# Reading an antibody interface with a (2Fe-2S)-binding protein

The target is a (2Fe-2S)-binding protein from Pseudomonadota.

Target sequence (residues unprefixed): MPIVTFHKNGQTYRDEVAPKSNLVVRAGIKAYPYPHLQYQCGMGKCATCATRVLSGAEHLPPPNWKEKKQLGERLDQGWRLTCQLWIEHDIELQQD

Starting antibody Fv (heavy chain H:, light chain L:, each numbered sequentially): VH: QVQLVQSGAEVKKPGASVKVSCKASGYTRTNYNMHWVRQAPGQGLEWMGRINNDYRTIKYAPRLQDRVTMTRDTSTSTVYMELSSLRSEDTAVYYCAREEFSGLILEDYWGQGTTVTVSS VL: DVVMTQSPLSLPVTLGQPASISCKSSQSLQFLGKYNFLNWFQQRPGQSPRRLIYEASNRASGVPDRFSGSGSGTDFTLKISRVEAEDVGVYYCMQSFVSPPTFGQGTRLEIK

Backbone model:
Amino acid sequence: MPIVTFHKNGQTYRDEVAPKSNLVVRAGIKAYPYPHLQYQCGMGKCATCATRVLSGAEHLPPPNWKEKKQLGERLDQGWRLTCQLWIEHDIELQQD
Amino acid sequence: QVQLVQSGAEVKKPGASVKVSCKASGYTRTNYNMHWVRQAPGQGLEWMGRINNDYRTIKYAPRLQDRVTMTRDTSTSTVYMELSSLRSEDTAVYYCAREEFSGLILEDYWGQGTTVTVSS
Amino acid sequence: DVVMTQSPLSLPVTLGQPASISCKSSQSLQFLGKYNFLNWFQQRPGQSPRRLIYEASNRASGVPDRFSGSGSGTDFTLKISRVEAEDVGVYYCMQSFVSPPTFGQGTRLEIK
């Protein structure tokens, strides 16, 4: 089961998630990483769920068109839209 | 510790091409950007382009995009920058620079620089 | 391209005194109202540049805490709380918000 490490405002949280989990969907039902993950639309129409991927990016698919639209240059700086990710491998994320 | 070692100085005539190498050694992460930055004598810094390793994307400065090519050889941990149709204003020190995160802290590594002189 | 304007261009400082360098961008570098994609680099005489600050205020690895960055939007400042002899060199700001990344013209820090 993938381990998700989540850094928020100087604090570090860590737990397992089921394979192919979406962290924004999980937060919507009050599962880890609730309440720490900030998001709004959940559909790639905004950038509020953006996180920086500190490790595990090599296992992620290429950015989709929603991510390209919302993030632009942030994509090459390690940012992804968390609502557009289904986690299959260990990953380390930072928000704030 | 990561070290970046660049190929040696080059003297070229106008119209020629130059290919500068940048070899990484030491333990490295796969999620990194490799940049090329040049500095003309007595001048400031000019960004030339970058390779993102994980996404295999390459971006070039618009001013140079017709003449610059960046490539990588992952088997030797080496990236290359080739600049064609050289002009005297291309005389500069060329740096490779690598950025990556170690935990929450940005790691920044620079090659020693490669002097390219373009003269008749 | 985003124009980055530094001031002063030459900064003589007495050892042990503070130093301050301003950088202004021709457009906002702010993302989501809180992240500012502004970097500071130091180039000592005869050496390659090194990053001091990323995202306006975060120190890069190995950078002494006498260096600090601040500002947001279009106005940014690098401060050195106590200048040491090893701080002699040229300081550049660089925006990394839009492509292409662009540098300021540099500020030469000298010891009086």

All structures and binding effects here are computed predictions, not measurements.

## Variant 1

With L:lysine 34 to glutamine and L:phenylalanine 37 to histidine in place, predicted binding is far weaker than for the starting design. Originally, in CDR-L1, L:Lys34 rests against Asp96 and L:Phe37 against Arg74, Gln77 and Trp79. A smaller, more polar ring may suit that patch poorly, but the variant cannot be placed reliably, and either edit could be responsible.

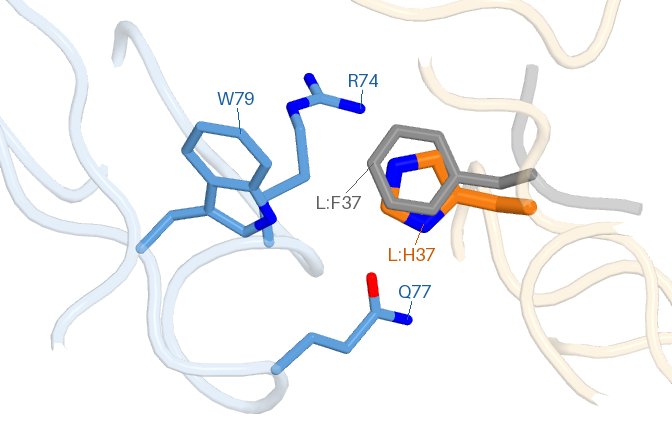
L:phenylalanine 37 to histidine beside Arg74, Gln77 and Trp79, with the old side chain gray, the new orange and target residues blue. Each close-up shows one of several predicted models, with close polar atoms joined by dashes; some don't hold up in repeat predictions, and the text doesn't count them.

## Variant 2

Pairing L:lysine 34 to valine with L:phenylalanine 97 to valine severely compromises predicted affinity. L:Phe97, in CDR-L3, holds Arg74 through packing and a backbone hydrogen bond. Valine may be too short to cover that arginine, although the modelled complex is uncertain and L:Lys34 changes too.

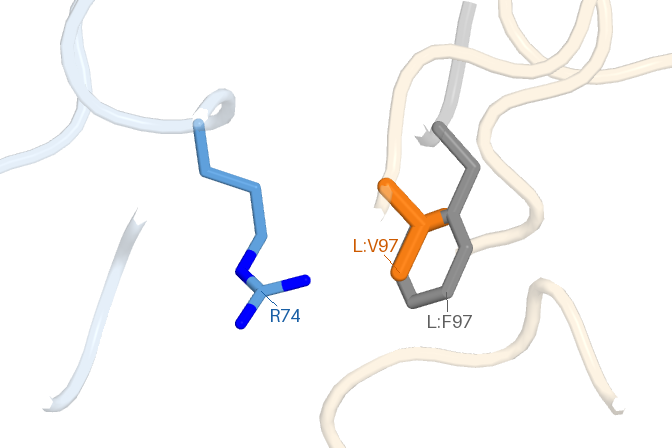
L:phenylalanine 97 to valine beside Arg74.

## Variant 3

In simulations, the variant with H:arginine 50 to serine and H:phenylalanine 101 to leucine is predicted to bind far less favorably than the start. H:Arg50, in CDR-H2, forms salt bridges with Glu73 and Asp76, while H:Phe101 only grazes Leu54. Losing the contacts with those acids is a plausible cause, but there is no dependable structure to check.

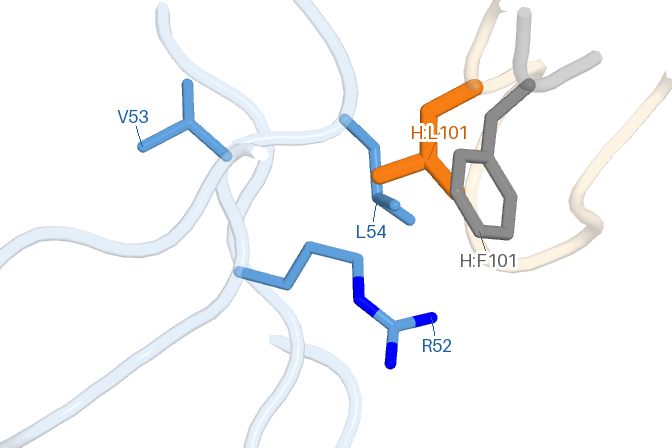
H:phenylalanine 101 to leucine, overlaid on the earlier design's pose, near Arg52, Val53 and Leu54.

## Variant 4

All told, the H:leucine 104 to arginine variant is predicted to bind more strongly, and it becomes the current lead. In CDR-H3, leucine lies against His7, Leu54 and Gln94. Arginine keeps the first two contacts and adds a hydrogen bond to His7. Its long carbon stem can stand in for leucine while its tip offers polar bonding, which may explain the gain.

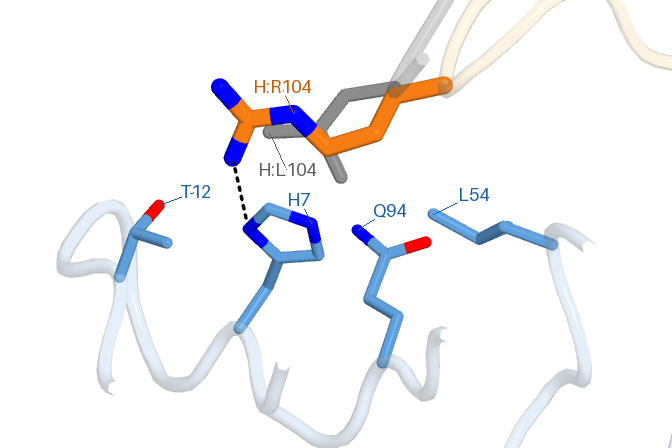
H:leucine 104 to arginine among His7, Thr12, Leu54 and Gln94.

## Variant 5

With L:phenylalanine 37 to leucine in place, modelled binding is weaker than for the current lead. Leucine still reaches Arg74 but loses Gln77 and Trp79. Hydrophobicity alone seems insufficient here: spanning all three residues probably takes a broad ring.

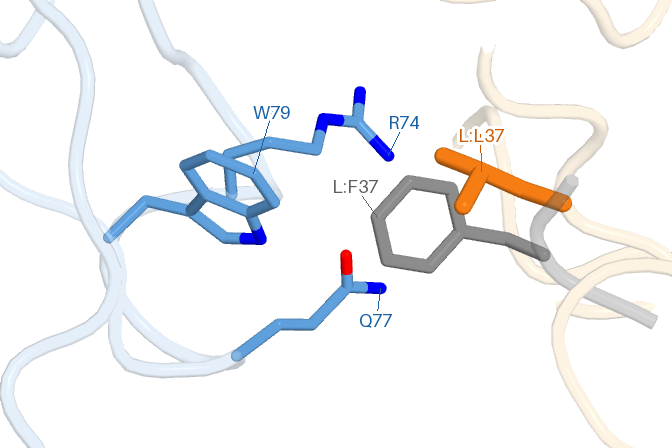
L:phenylalanine 37 to leucine beside Arg74, Gln77 and Trp79.

## Variant 6

Changing H:threonine 30 to valine spares predicted affinity, and the current lead stays. Both side chains only brush Glu58 from CDR-H1, so the threonine hydroxyl appears to contribute little.

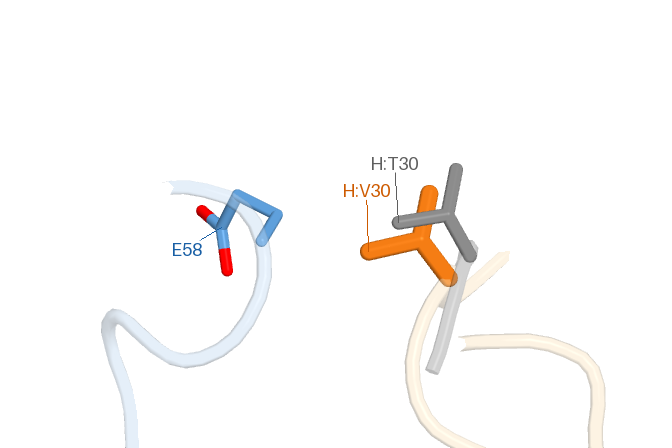
H:threonine 30 to valine near Glu58.

## Variant 7

In simulations, the L:phenylalanine 97 to glutamine variant is predicted to bind less favorably than the current lead. Glutamine keeps the backbone bond to Arg74 but trades ring packing for another hydrogen bond. Elsewhere, polar contacts form at Asp96 and break at Glu73 and Asp76. The result suggests that covering Arg74 is worth more than an extra bond to it.

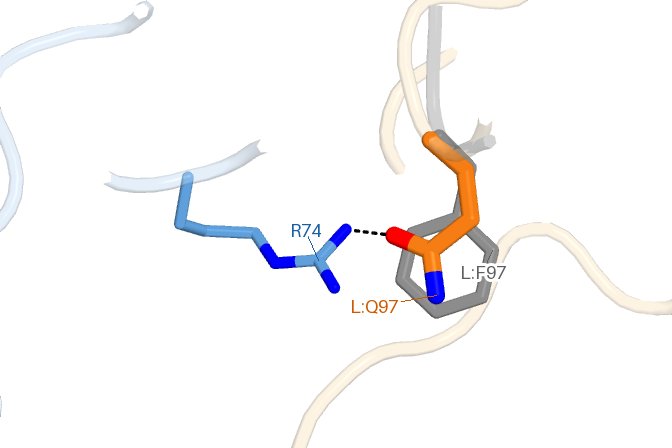
L:phenylalanine 97 to glutamine beside Arg74.

## Variant 8

The variant with H:phenylalanine 101 to tyrosine and L:glutamine 30 to leucine is predicted to bind no differently, so neither edit is kept. The CDR-H3 ring swaps Arg52 for Gln77 as its partner, apparently an even trade. Neither L:Gln30 nor L:Leu30 engages the target consistently.

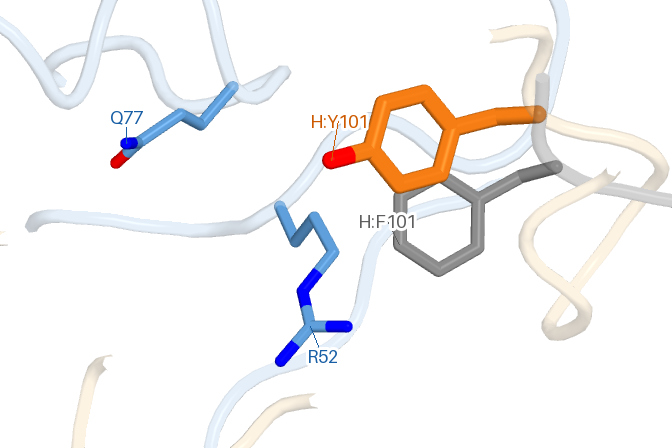
H:phenylalanine 101 to tyrosine near Arg52 and Gln77.

## Variant 9

With L:phenylalanine 31 to leucine and L:leucine 32 to serine in place, predicted binding is far weaker. In the current lead, L:Phe31 nestles among Ala47, Ala50, Arg74 and Trp79, with L:Leu32 also against Ala47. Shrinking both probably removes much of CDR-L1's nonpolar contact, though no reliable arrangement emerges to confirm it.

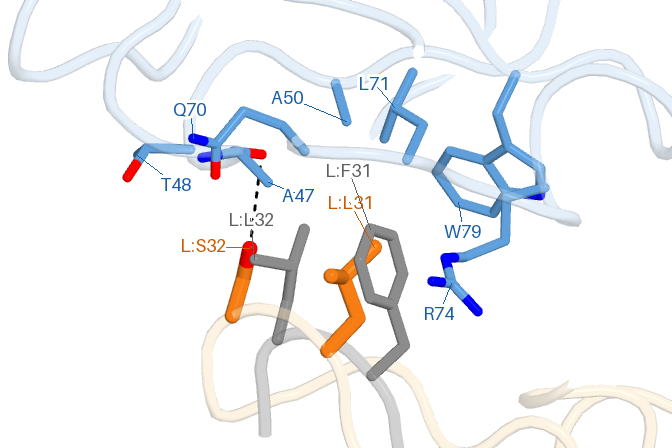
L:phenylalanine 31 to leucine and L:leucine 32 to serine near Ala47, Ala50, Leu71, Arg74 and Trp79.

## Variant 10

Combining L:phenylalanine 37 to tyrosine with L:proline 101 to tyrosine boosts predicted affinity, and both edits enter the current lead. L:Tyr37 keeps the packing against Arg74 and Gln77 and now meets Trp79 through a hydrogen bond. In CDR-L3, where proline makes no lasting contact, L:Tyr101 lies against Glu73 and hydrogen bonds to it and to Gln77. Both edits add polar contacts along the same target helix and its neighboring strand, so the credit cannot be divided.

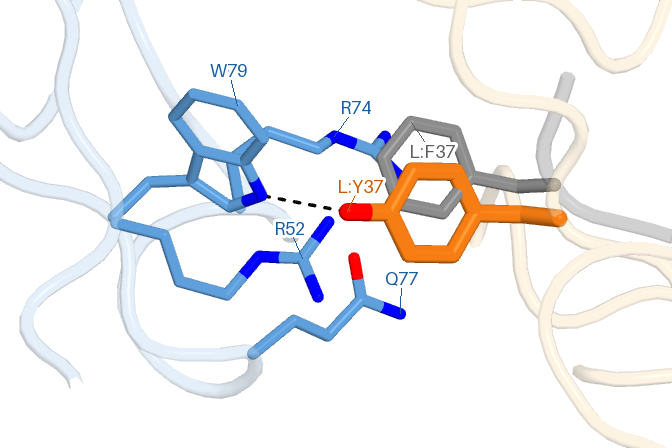
L:phenylalanine 37 to tyrosine among Arg52, Arg74, Gln77 and Trp79.

## Variant 11

In simulations, the variant with L:phenylalanine 31 to glutamate and L:leucine 32 to isoleucine has far less favorable computed binding. In the current lead, L:Phe31 sits against Leu71, Arg74 and Trp79, and L:Leu32 against Ala47. A charge is probably costly in this largely nonpolar patch, even with Arg74 nearby. The variant's placement is uncertain, however, and isoleucine's different branching may contribute.

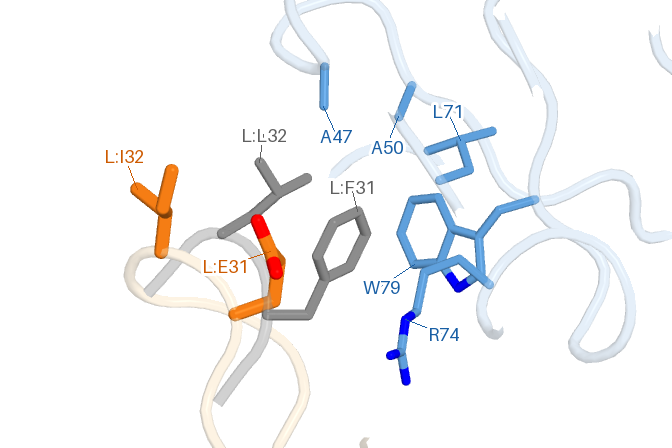
L:phenylalanine 31 to glutamate and L:leucine 32 to isoleucine, overlaid on the earlier design's pose, near Ala47, Leu71, Arg74 and Trp79.

## Variant 12

All told, the variant with H:arginine 50 to tyrosine and H:aspartate 54 to leucine is expected to bind more strongly, and it becomes the current lead. H:Tyr50 gives up both salt bridges but still lies against Asp76 and hydrogen bonds to it. Also in CDR-H2, H:Asp54 has no stable partner, whereas H:Leu54 packs against the helical Ala57 and Glu58. That edit adds contact and removes an acid from an acidic neighborhood, though this pair alone cannot show which change matters.

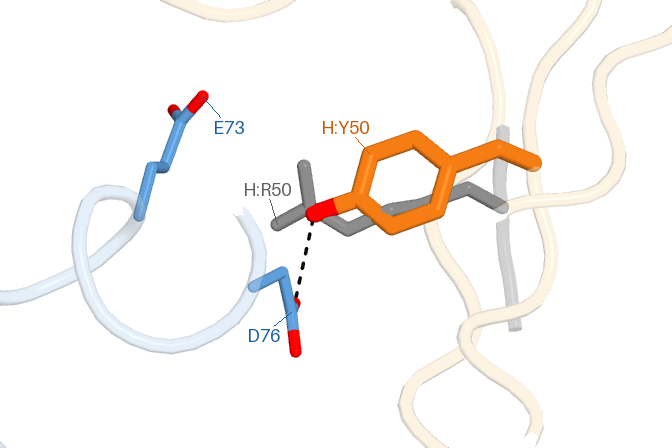
H:arginine 50 to tyrosine beside Glu73 and Asp76.

## Variant 13

With H:tyrosine 50 to arginine in place, predicted binding is about the same, and the current lead keeps tyrosine. The salt bridges to Glu73 and Asp76 return without a net benefit. This reversal separates the previous pair and points to H:Leu54 as the likely source of that gain.

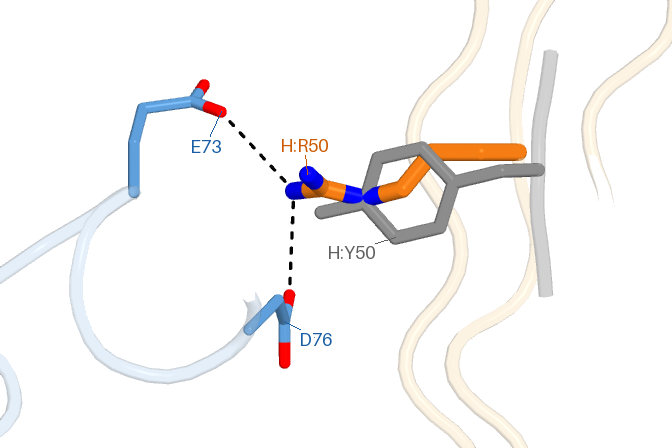
H:tyrosine 50 to arginine beside Glu73 and Asp76.

## Variant 14

Changing H:leucine 54 to isoleucine leaves predicted affinity about level, so leucine stays. Both pack against Ala57 and Glu58, suggesting that this site accepts nonpolar bulk with either branching pattern.

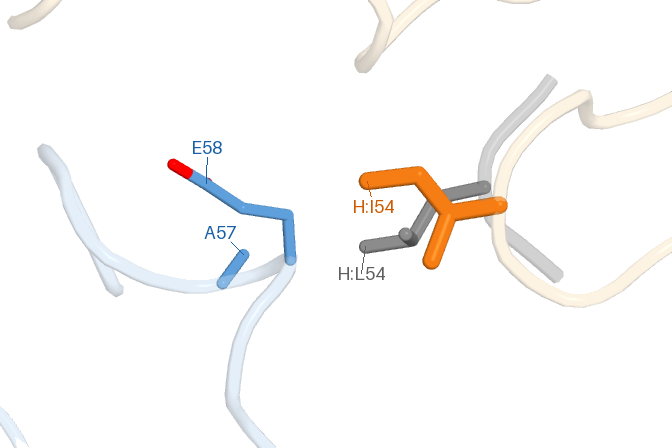
H:leucine 54 to isoleucine beside Ala57 and Glu58.

## Variant 15

In simulations, the variant with H:tyrosine 55 to methionine and H:glutamate 100 to aspartate is predicted to bind more favorably, becoming the current lead. H:Met55 keeps the contact with Pro63 but loses tyrosine's hydrogen bond to Arg80, and neither H:Glu100 nor H:Asp100 steadily touches the target. These local contacts do not explain the gain. The loops may settle differently, since H:Asn52 gains a bond to the Asp76 backbone and H:Phe101 now packs against Asp76 and Gln77.

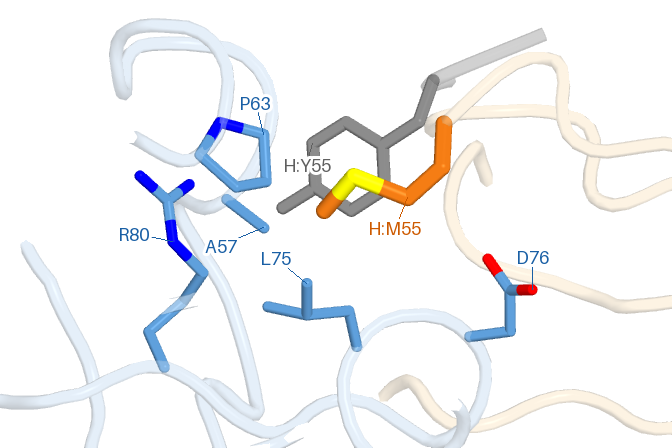
H:tyrosine 55 to methionine near Pro63, Asp76 and Arg80.

## Variant 16

Overall, the variant with H:arginine 104 to asparagine and L:tyrosine 35 to arginine is predicted to bind more weakly. H:Asn104 bonds to Gln94 but gives up His7 and Leu54. L:Arg35 retains packing against Trp79 and Asp96, and adds a salt bridge to Asp96 and a bond to Gln94. It also brings positive charge near Arg52, whose salt bridge with L:Glu55 disappears. Lost packing and repulsion may outweigh the new bonds.

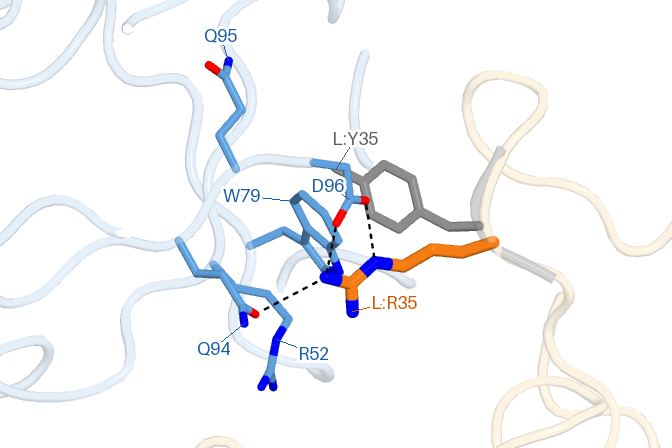
L:tyrosine 35 to arginine among Arg52, Trp79, Gln94 and Asp96.

## The resulting design

Variant 15 is the best overall, with far stronger predicted binding than the start. It carries H:Tyr50, H:Leu54, H:Met55, H:Asp100, H:Arg104, L:Tyr37 and L:Tyr101.

Final sequence: VH: QVQLVQSGAEVKKPGASVKVSCKASGYTRTNYNMHWVRQAPGQGLEWMGYINNLMRTIKYAPRLQDRVTMTRDTSTSTVYMELSSLRSEDTAVYYCAREDFSGRILEDYWGQGTTVTVSS VL: DVVMTQSPLSLPVTLGQPASISCKSSQSLQFLGKYNYLNWFQQRPGQSPRRLIYEASNRASGVPDRFSGSGSGTDFTLKISRVEAEDVGVYYCMQSFVSPYTFGQGTRLEIK

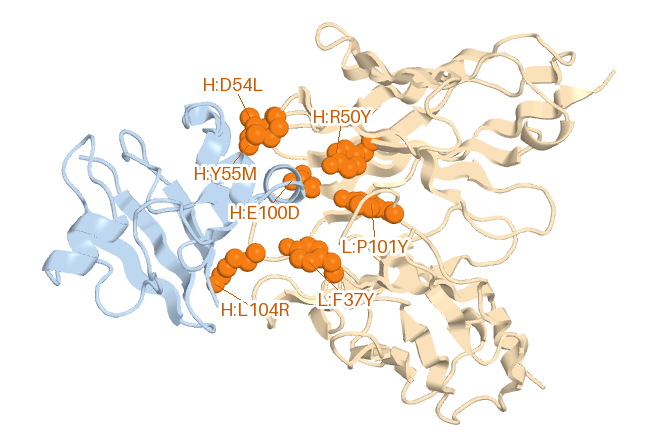
The final complex, with the target pale blue, the binder pale orange and side chains that differ from the start as orange spheres.

## What this target wants

The predictions favor a binder that covers the helix from Leu71 to Gln77 and the adjacent Trp79. On the light chain, that means aromatic rings at L:31, L:37 and L:97 around Arg74. Tyrosines at L:37 and L:101, favored as a pair, add hydrogen bonds to this packing.

On the heavy chain, the predictions favor tyrosine or arginine at H:50 against Asp76, leucine or isoleucine at H:54 against Ala57 and Glu58, and arginine at H:104 across His7 and Leu54. H:Met55 and H:Asp100 are supported only together. Conservative edits appear tolerated at H:30 and, as tyrosine, at H:101.

The models argue against replacing the light chain's rings around Arg74 with smaller or charged side chains, or leaving an acid near Glu58. More tentatively, because the edits are paired, they disfavor short side chains at H:50 and H:104 and added positive charge beside Arg52. Here, new hydrogen bonds tend to improve predicted binding when the existing packing largely survives.